The target was a GFA family protein from Alphaproteobacteria, and the sequence used may be only one domain of it. Its binding site poses a mixed chemical problem. Acidic and basic side chains lie close together, so a binder must place opposite charges accurately, while small nonpolar patches between them need to be covered by side chains of the right size. Structures and outcomes alike were computed by a structure prediction model; nothing here was measured.

Target sequence: MAYQGGCLCGKVRYTANTDRQDLSRCHCKQCRQWGGAFDSLGLKHANLTITSGEELIKWYLSSDVARRGFCQECGTNLFWQADRHPEWSQFIAVSAGTLDEPTNTVLTKHIFCAHNGDYYEITDDLTQFPEDG

Starting binder, the first incumbent: GNEGLTEEELDRDIKERWRVYKLVAALLKEVRAKKTDDPAYYEEVARRLSSIAKKSSSPKARAAIEAALSDPKATTPESLAREASAELHSLFQ

Backbone model:
């Protein structure tokens, strides 16, 4: 399947090619600081193509392992990519909120739930993994 | 930031950090399932974390666990294991 999406201001556009339709919601502290929670579609980074505005994507090097991409014009958080990750170096996570609708995606699980914010409760019946699941 | 490491040495260190993280994440899962604030269990968790750190060749993995062990807010078995897991996972985020 080919998904399309982009940032709030429309200047960054991408295509994501994957058969995956399952989303995960990450509750770790950094994801909460970055965007409140991070609902992501994971795919091989080779199957993500920036079709417009690549020069407007700023990458914050969040660790020795990973970087977070956002539109420098509107601040939209787009990507998490862990180039040096022992298991996920070939993958990129795309913010589900930036996908064009209808997405035909579905949230299936919560991860890093041992690290939930103290200001909310998870109220659905989806599986809650304490860590990465 | 990894002064004095070749790329190969850095990659080996990252793999060791991940190995340590997985051990601590498994401990956190165990601690959450037990659901107790017993001080004897806290000391057991602290001892297991210290053992994991001592056995690791990664300075960053050891420092992450040691930061949790010295965190004054990590006062229960769960908060101790959670802080250790968070410190380790921050090396990958």
């Amino acid at each position: 399947m080919a998904y399309q999406g982009g940032c709030l201001c429309g200047k960054v556009r991408y295509t994501a090619n994957t058969d995956r339709q399952d989303l995960s919601r990450c509750h770790c502290k950094q994801c909460r600081q970055w965007g409140g929670a991070f609902d992501s579609l994971g795919l091989k980074h080779a199957n993500l193509t920036i079709t417009s505005g690549e020069e407007l994507i700023k990458w914050y090097l969040s660790s020795d392992v990973a970087r977070r991409g956002f539109c420098q014009e509107c601040g939209t958080n787009l990507f998490w990519q862990a180039d040096r990750h022992p298991e996920w170096s070939q993958f990129i996570a795309v913010s589900a909120g930036t996908l064009d609708e209808p997405t035909n995606t579905v949230l299936t699980k919560h991860i890093f739930c041992a690290h939930n914010g103290d200001y909310y409760e998870i109220t659905d019946d989806l599986t809650q993994f304490p860590e990465d699941g | 930031g990894n002064e004095g490491l070749t790329e190969e040495e850095l990659d080996r260190d990252i793999k060791e950090r991940w190995r340590v993280y997985k051990l601590v994440a498994a401990l956190l899962k165990e601690v959450r399932a037990k659901k107790t604030d017993d001080p004897a269990y806290y000391e057991e968790v602290a001892r297991r974390l210290s053992s994991i750190a001592k056995k690791s060749s990664s300075p960053k993995a050891r420092a992450a666990i040691e930061a949790a062990l010295s965190d004054p807010k990590a006062t229960t078995p769960e908060s101790l294991a959670r802080e250790a897991s968070a410190e380790l996972h921050s090396l990958f985020q």

On the target, the acids were Asp64, Glu87, Glu131 and Asp132, and Arg84 was the main basic partner. Val65, Pro86, Phe112, Ala114 and Pro130 offered nonpolar surface. The binder met them mostly with helix 1, helped by helix 4 and the C-terminal loop, while Lys60 on helix 3 paired with target Asp64.

The first mutant combined E7Q on helix 1 with F92R on helix 4. Predicted binding was greatly reduced, and the incumbent stayed. Binder Glu7 had formed a salt bridge with target Arg84, and Phe92 had rested on target Val65 and His85. The model could not place the mutant confidently, so its new contacts cannot be read. Arginine's charge was probably a poor substitute for an aromatic ring on that patch.

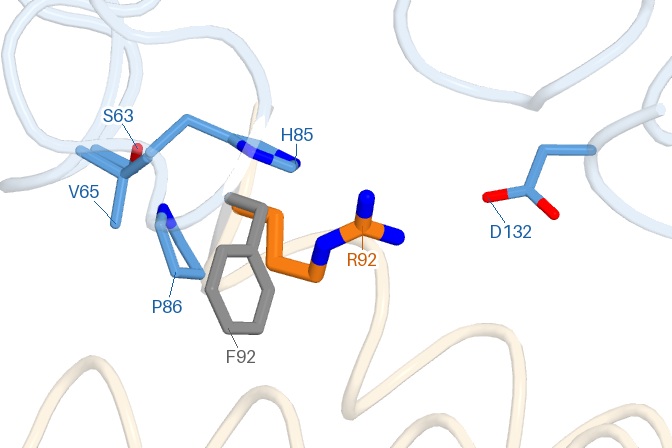
Close-up of F92R, with the old side chain gray, the new one orange and target residues blue, including Val65, His85 and Pro86. In every panel, a dashed line is a polar contact in that particular model; the text counts only contacts that most of the models share.

The next mutant carried K54E on helix 2 and L91Y on helix 4. Predicted binding was improved, and both changes entered the incumbent. Residue 54 had no steady target contact before or after. Residue 91 only grazed target Ser63, Asp64 and Val65, as leucine and as tyrosine alike. The contacts do not explain the gain, nor do they show which change brought it.

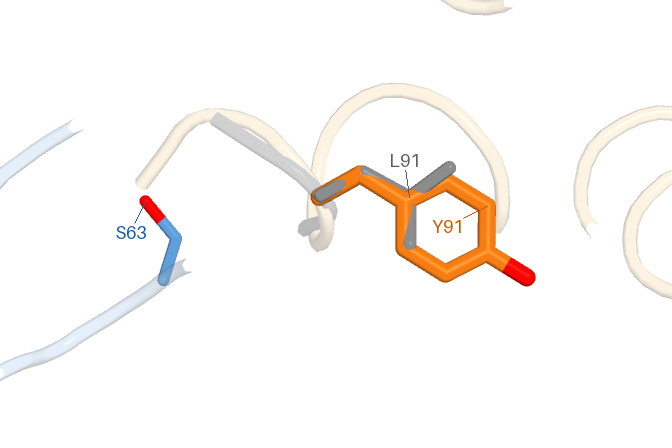
Close-up of L91Y beside target Ser63.

K22F and R32Q, both on helix 1, were then made together. The pair was strongly disfavored by the calculation and was dropped. Lys22 had formed a salt bridge with target Asp132; Phe22 found no steady partner. Arg32 had packed against target Ala114, which Gln32 hardly met. Binder Trp18 also lost its hydrogen bond to target Glu87. Losing a positive charge opposite the target's acids may have contributed, but the two changes were not separated.

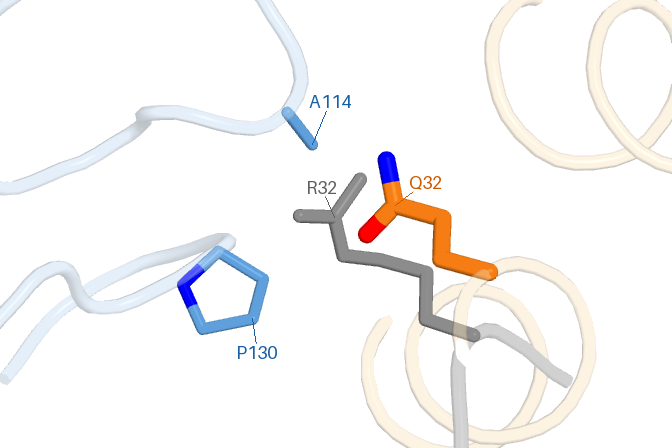
Close-up of R32Q near target Ala114 and Pro130.

R32L was tested alone. The modelled interface improved, and leucine was carried forward. Arg32 had lain against target Ala114, whereas Leu32 packed on target Pro130. The side chain of binder Arg82 also gained a hydrogen bond to the backbone of target Ala114. A likely reason is that a nonpolar side chain suited the proline surface better than a charged one.

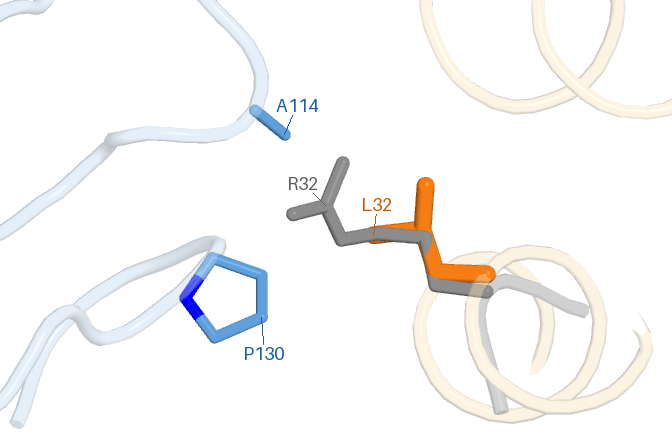
Close-up of R32L near target Ala114 and Pro130.

The following mutant joined L28V on helix 1 to A86G on helix 4. The combination was predicted to be beneficial and became the incumbent. Val28 still packed on target Glu131, and Gly86, like Ala86, made only marginal contact with target His115. Around them, binder Lys22 exchanged target Glu87 for Asp132 as its salt-bridge partner, and binder Ser85 gained a hydrogen bond to target His115. Smaller side chains may have let the helices settle more favorably, though neither change can be credited separately.

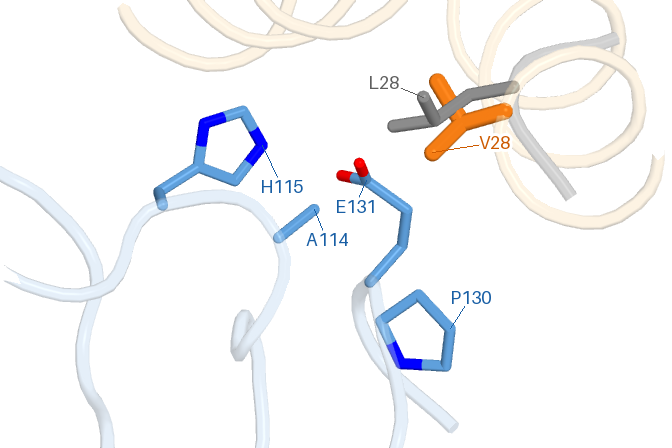
Close-up of L28V near target Ala114, His115, Pro130 and Glu131.

K29Y on helix 1 was paired with K60R on helix 3. Predicted binding was unchanged, so the incumbent stayed. Binder Lys29 had no steady contact, while Tyr29 packed on target Pro130 and Glu131. Arg60 kept the salt bridge that Lys60 had made with target Asp64, as expected when one positive side chain replaces another. The extra tyrosine contact brought no predicted advantage.

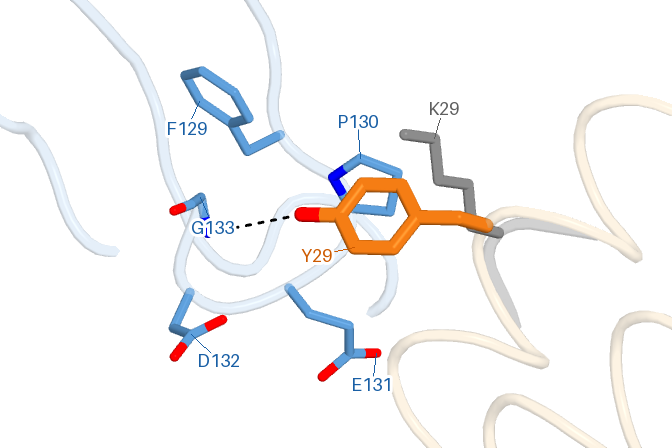
Close-up of K29Y near target Phe129, Pro130, Glu131, Asp132 and Gly133.

L32M came next, as a single change. It was predicted to be neutral, and leucine was retained. Met32 packed on both Ala114 and Pro130 of the target, where Leu32 had packed on Pro130 only. Meanwhile, binder Arg82 lost its hydrogen bond to the backbone of Ala114. Both side chains are nonpolar, which probably explains why the swap was tolerated.

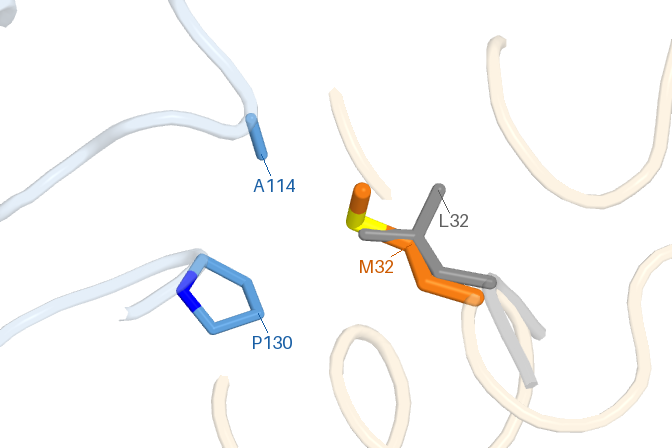
Close-up of L32M near target Ala114 and Pro130.

N2S, in the N-terminal loop, was combined with K29Y. Predicted binding again held level, and neither change was kept. Asn2 had hydrogen-bonded to target Asp64, but Ser2 made no steady contact, perhaps because it is shorter. Tyr29 packed on target Pro130 and Glu131, while the bond from Arg82 to the Ala114 backbone disappeared. Whether gains and losses offset each other cannot be told from the pair.

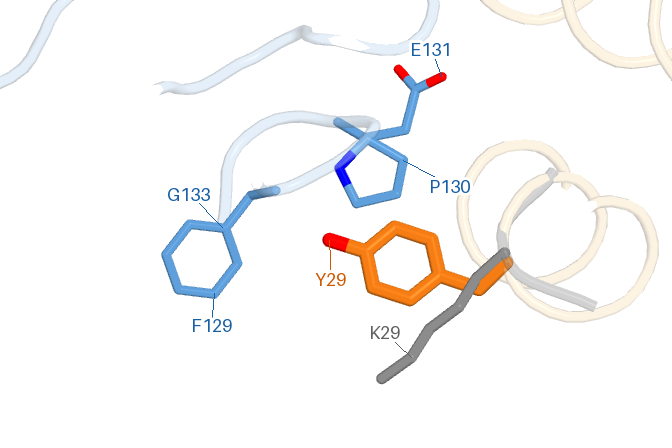
Close-up of K29Y near target Phe129, Pro130, Glu131 and Gly133.

Two helix 4 changes, G86L and F92Y, made up the next mutant. The modelled interface deteriorated sharply, and the incumbent stood. Leu86 still only skimmed target His115, and Tyr92 kept Phe92's packing on target Val65, His85 and Pro86. Binder Lys22 gained a salt bridge with target Glu87, while Arg82 lost its bond to the Ala114 backbone. These modest differences do not account for so large a drop.

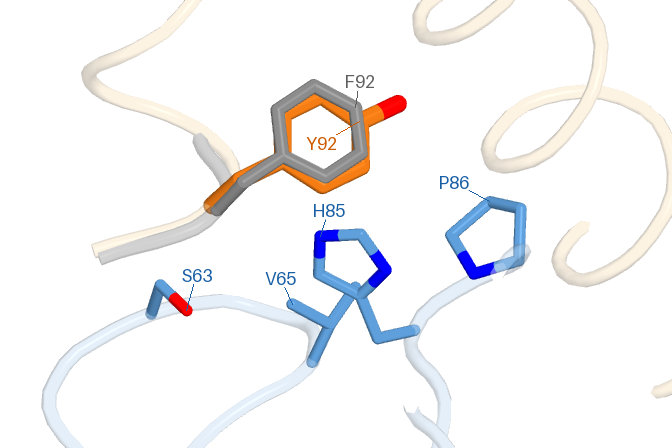
Close-up of F92Y near target Ser63, Val65, His85 and Pro86.

L10I and A25R were introduced together on helix 1. This mutant was predicted to be strongly deleterious and was set aside. Leu10 had packed on target Arg84, which Ile10 scarcely reached. Arg25 kept Ala25's contact with target Glu131 and added a salt bridge with Asp132, but binder Lys22 lost that same partner and turned to target Glu87. Two positive side chains competing for one acid may have cancelled the apparent gain.

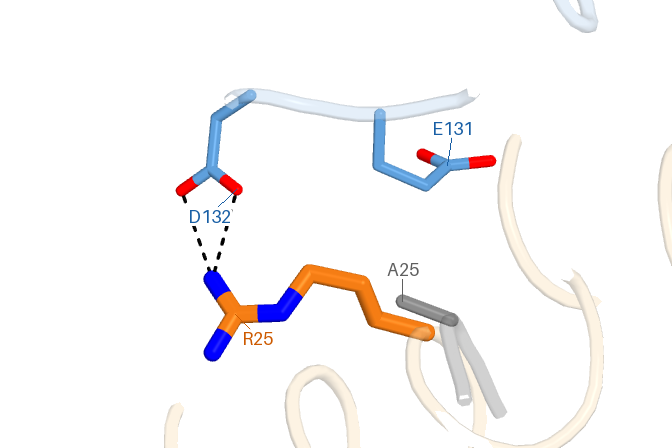
Close-up of A25R near target Glu131 and Asp132.

E7Q returned, this time with F92E. Predicted binding was reduced, and the incumbent was kept. Gln7 replaced the salt bridge to target Arg84 with a hydrogen bond. Glu92 still packed on target Val65 but lost the contacts Phe92 had made with His85 and Pro86. A charged side chain probably covered this patch less well than an aromatic one, although the change at position 7 may also have mattered.

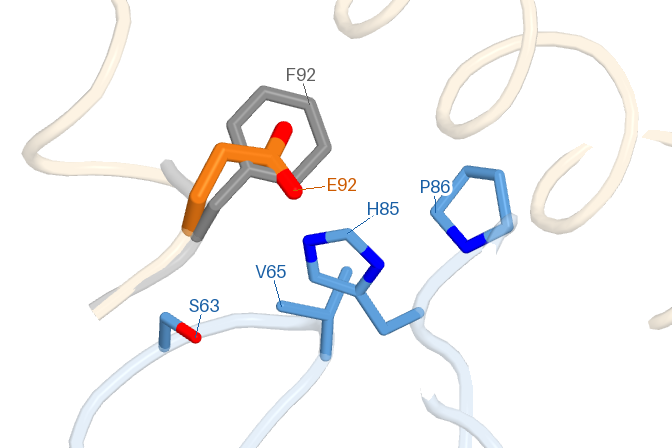
Close-up of F92E near target Ser63, Val65, His85 and Pro86.

G86N and H89A were paired on helix 4. The calculation disfavored them, and neither was adopted. Asn86 gained a hydrogen bond and packing with target His115, but Ala89 barely met target Phe112, on which His89 had packed. Binder Val28 also lost its contact with target Glu131. Alanine was probably too small to replace histidine's coverage, so the new polar contact did not rescue the pair.

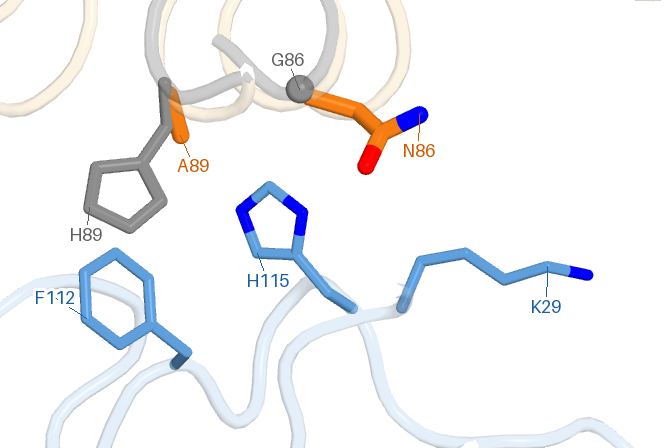
Close-up of G86N and H89A near target Lys29, Phe112 and His115.

Y21T on helix 1 was joined to H89M on helix 4. Predicted binding was greatly reduced, leaving the incumbent in place. Tyr21 had both hydrogen-bonded to and packed on target Glu131; Thr21 had no steady contact. Met89 kept target Phe112 and added Glu131, while Val28 lost Glu131. The short threonine probably could not replace tyrosine's reach, but the pair does not isolate that effect.

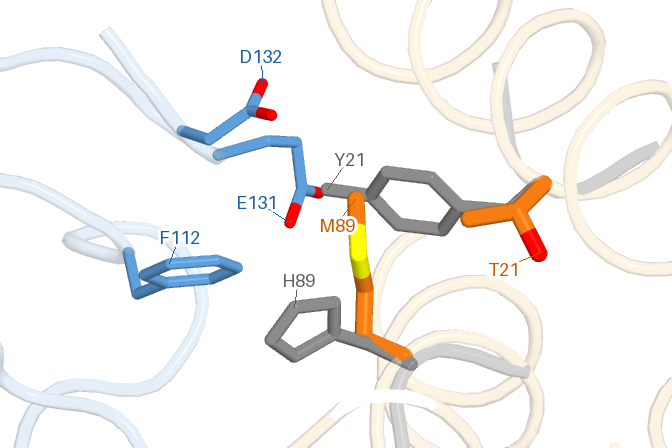
Close-up of H89M and Y21T near target Phe112, Glu131 and Asp132.

The next mutant held Y21K and Y91F. It was strongly disfavored, and the incumbent was unchanged. Lys21 gave up Tyr21's contacts with target Glu131 for a salt bridge with Asp132, and binder Lys22 moved from Asp132 to target Glu87. Phe91 formed a hydrogen bond through its own backbone to target Ser63. The new charge pair apparently did not compensate for the lost aromatic contact, though the change at 91 remains a possible contributor.

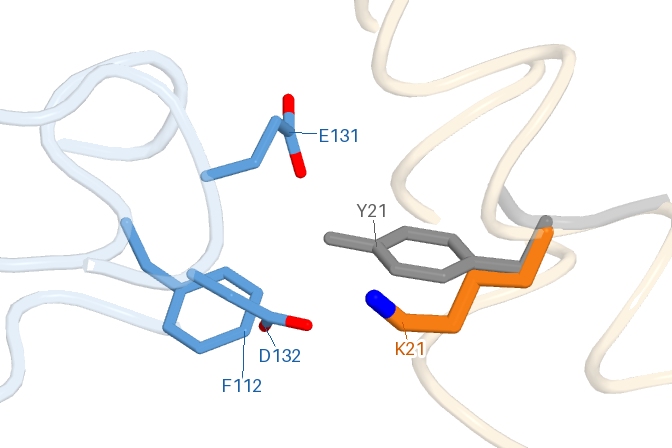
Close-up of Y21K near target Phe112, Glu131 and Asp132.

L10A was combined with Y91H. Predicted binding was essentially unchanged, and neither change was carried forward. Ala10 only brushed target Arg84, on which Leu10 had packed, and His91 met target Ser63, Asp64 and Val65 as lightly as Tyr91 had. The binder also lost Asn2's hydrogen bond to target Asp64 and Glu7's salt bridge with Arg84, while Lys15 gained packing on Pro86. Why those losses carried no predicted cost is unclear.

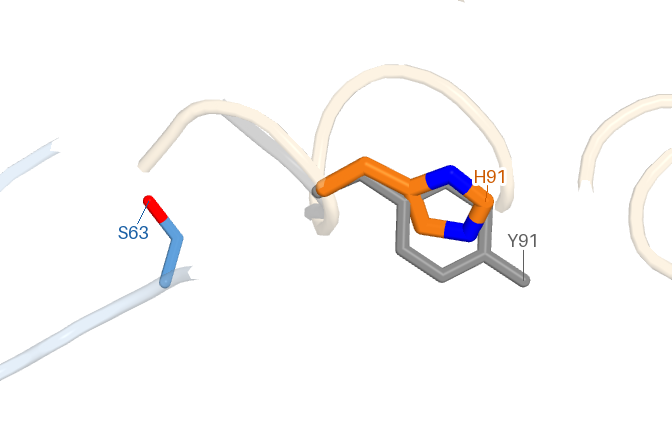
Close-up of Y91H beside target Ser63.

F92Y was then paired with Q93M in the C-terminal loop. The modelled interface deteriorated, and both changes were left out. Tyr92 preserved Phe92's packing. Met93 touched target Cys28, Gln30 and Phe112, and its backbone bonded to Ser62, Arg68 and Trp80. However, Gln93's side-chain hydrogen bond to the backbone of target Gln30 was gone, as was Asn2's bond to Asp64. Methionine's nonpolar side chain could not replace the polar contact, which may be part of the reason.

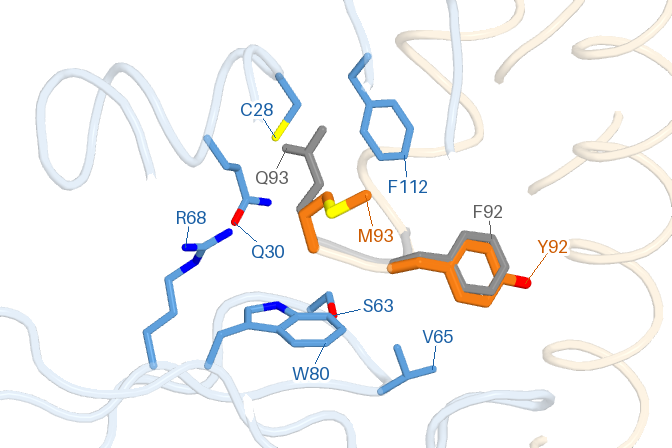
Close-up of Q93M and F92Y near target Cys28, Gln30, Ser63, Val65, Arg68, Trp80 and Phe112.

V28F was made alongside Y91F. Predicted binding was greatly reduced, and the incumbent held. Phe28 packed on target Ala114 as well as Glu131, and Phe91 gained a backbone hydrogen bond to target Ser63. In exchange, Arg82 lost its packing on Ala114 and Ser85 its hydrogen bond to His115. The larger ring at 28 may have disturbed these neighbors, but the contribution of Y91F is unresolved.

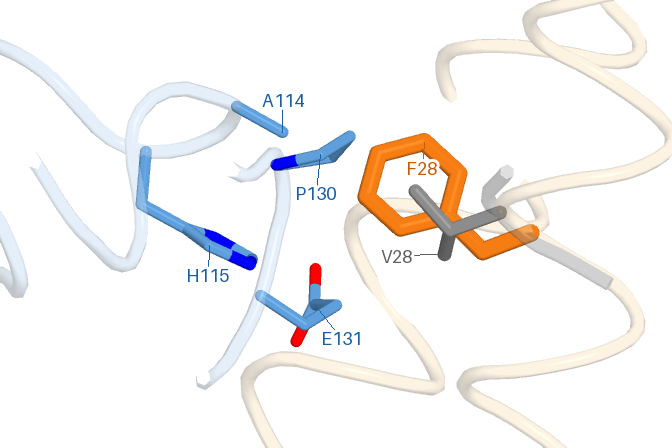
Close-up of V28F near target Ala114, His115, Pro130 and Glu131.

With the series complete, the best design was the incumbent carrying K54E, L91Y, R32L, L28V and A86G. Its predicted binding was far better than that of the starting design.

Final binder sequence: GNEGLTEEELDRDIKERWRVYKLVAALVKEVLAKKTDDPAYYEEVARRLSSIAEKSSSPKARAAIEAALSDPKATTPESLAREASGELHSYFQ

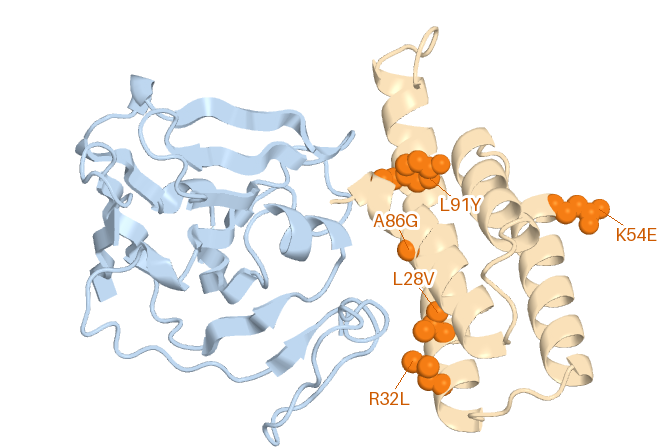
The whole final complex, with the target pale blue, the binder pale orange and the side chains that differ from the start shown as orange spheres.

For this target, the predictions favored a binder whose helix 1 matched charge with charge: Glu7 and Asp11 toward target Arg84, Arg17 toward Asp64, and Lys22 toward Asp132. Not every such contact was indispensable in the model, since losing Glu7's salt bridge once carried no predicted cost. At position 60, lysine and arginine both kept the pairing with Asp64.

Position 32 gave the clearest lesson, because two of its changes were tested alone: nonpolar leucine was preferred to arginine, and methionine matched it. Position 28 appeared to suit a compact valine. Tyr21 was worth keeping, as both replacements accompanied large predicted losses, and so was Phe92, whose every replacement came in a weakened mutant. His89, Gln93 and Gly86 were also best left alone. Apart from position 32, most of this advice rests on paired changes and remains provisional.

The predictions advised against putting charge on the Val65, His85 and Pro86 patch, and against adding a positive side chain where Lys22 already served Asp132. They also warned against counting contacts as gains: Tyr29 added packing without improving predicted binding, and several mutants with new hydrogen bonds fared worse.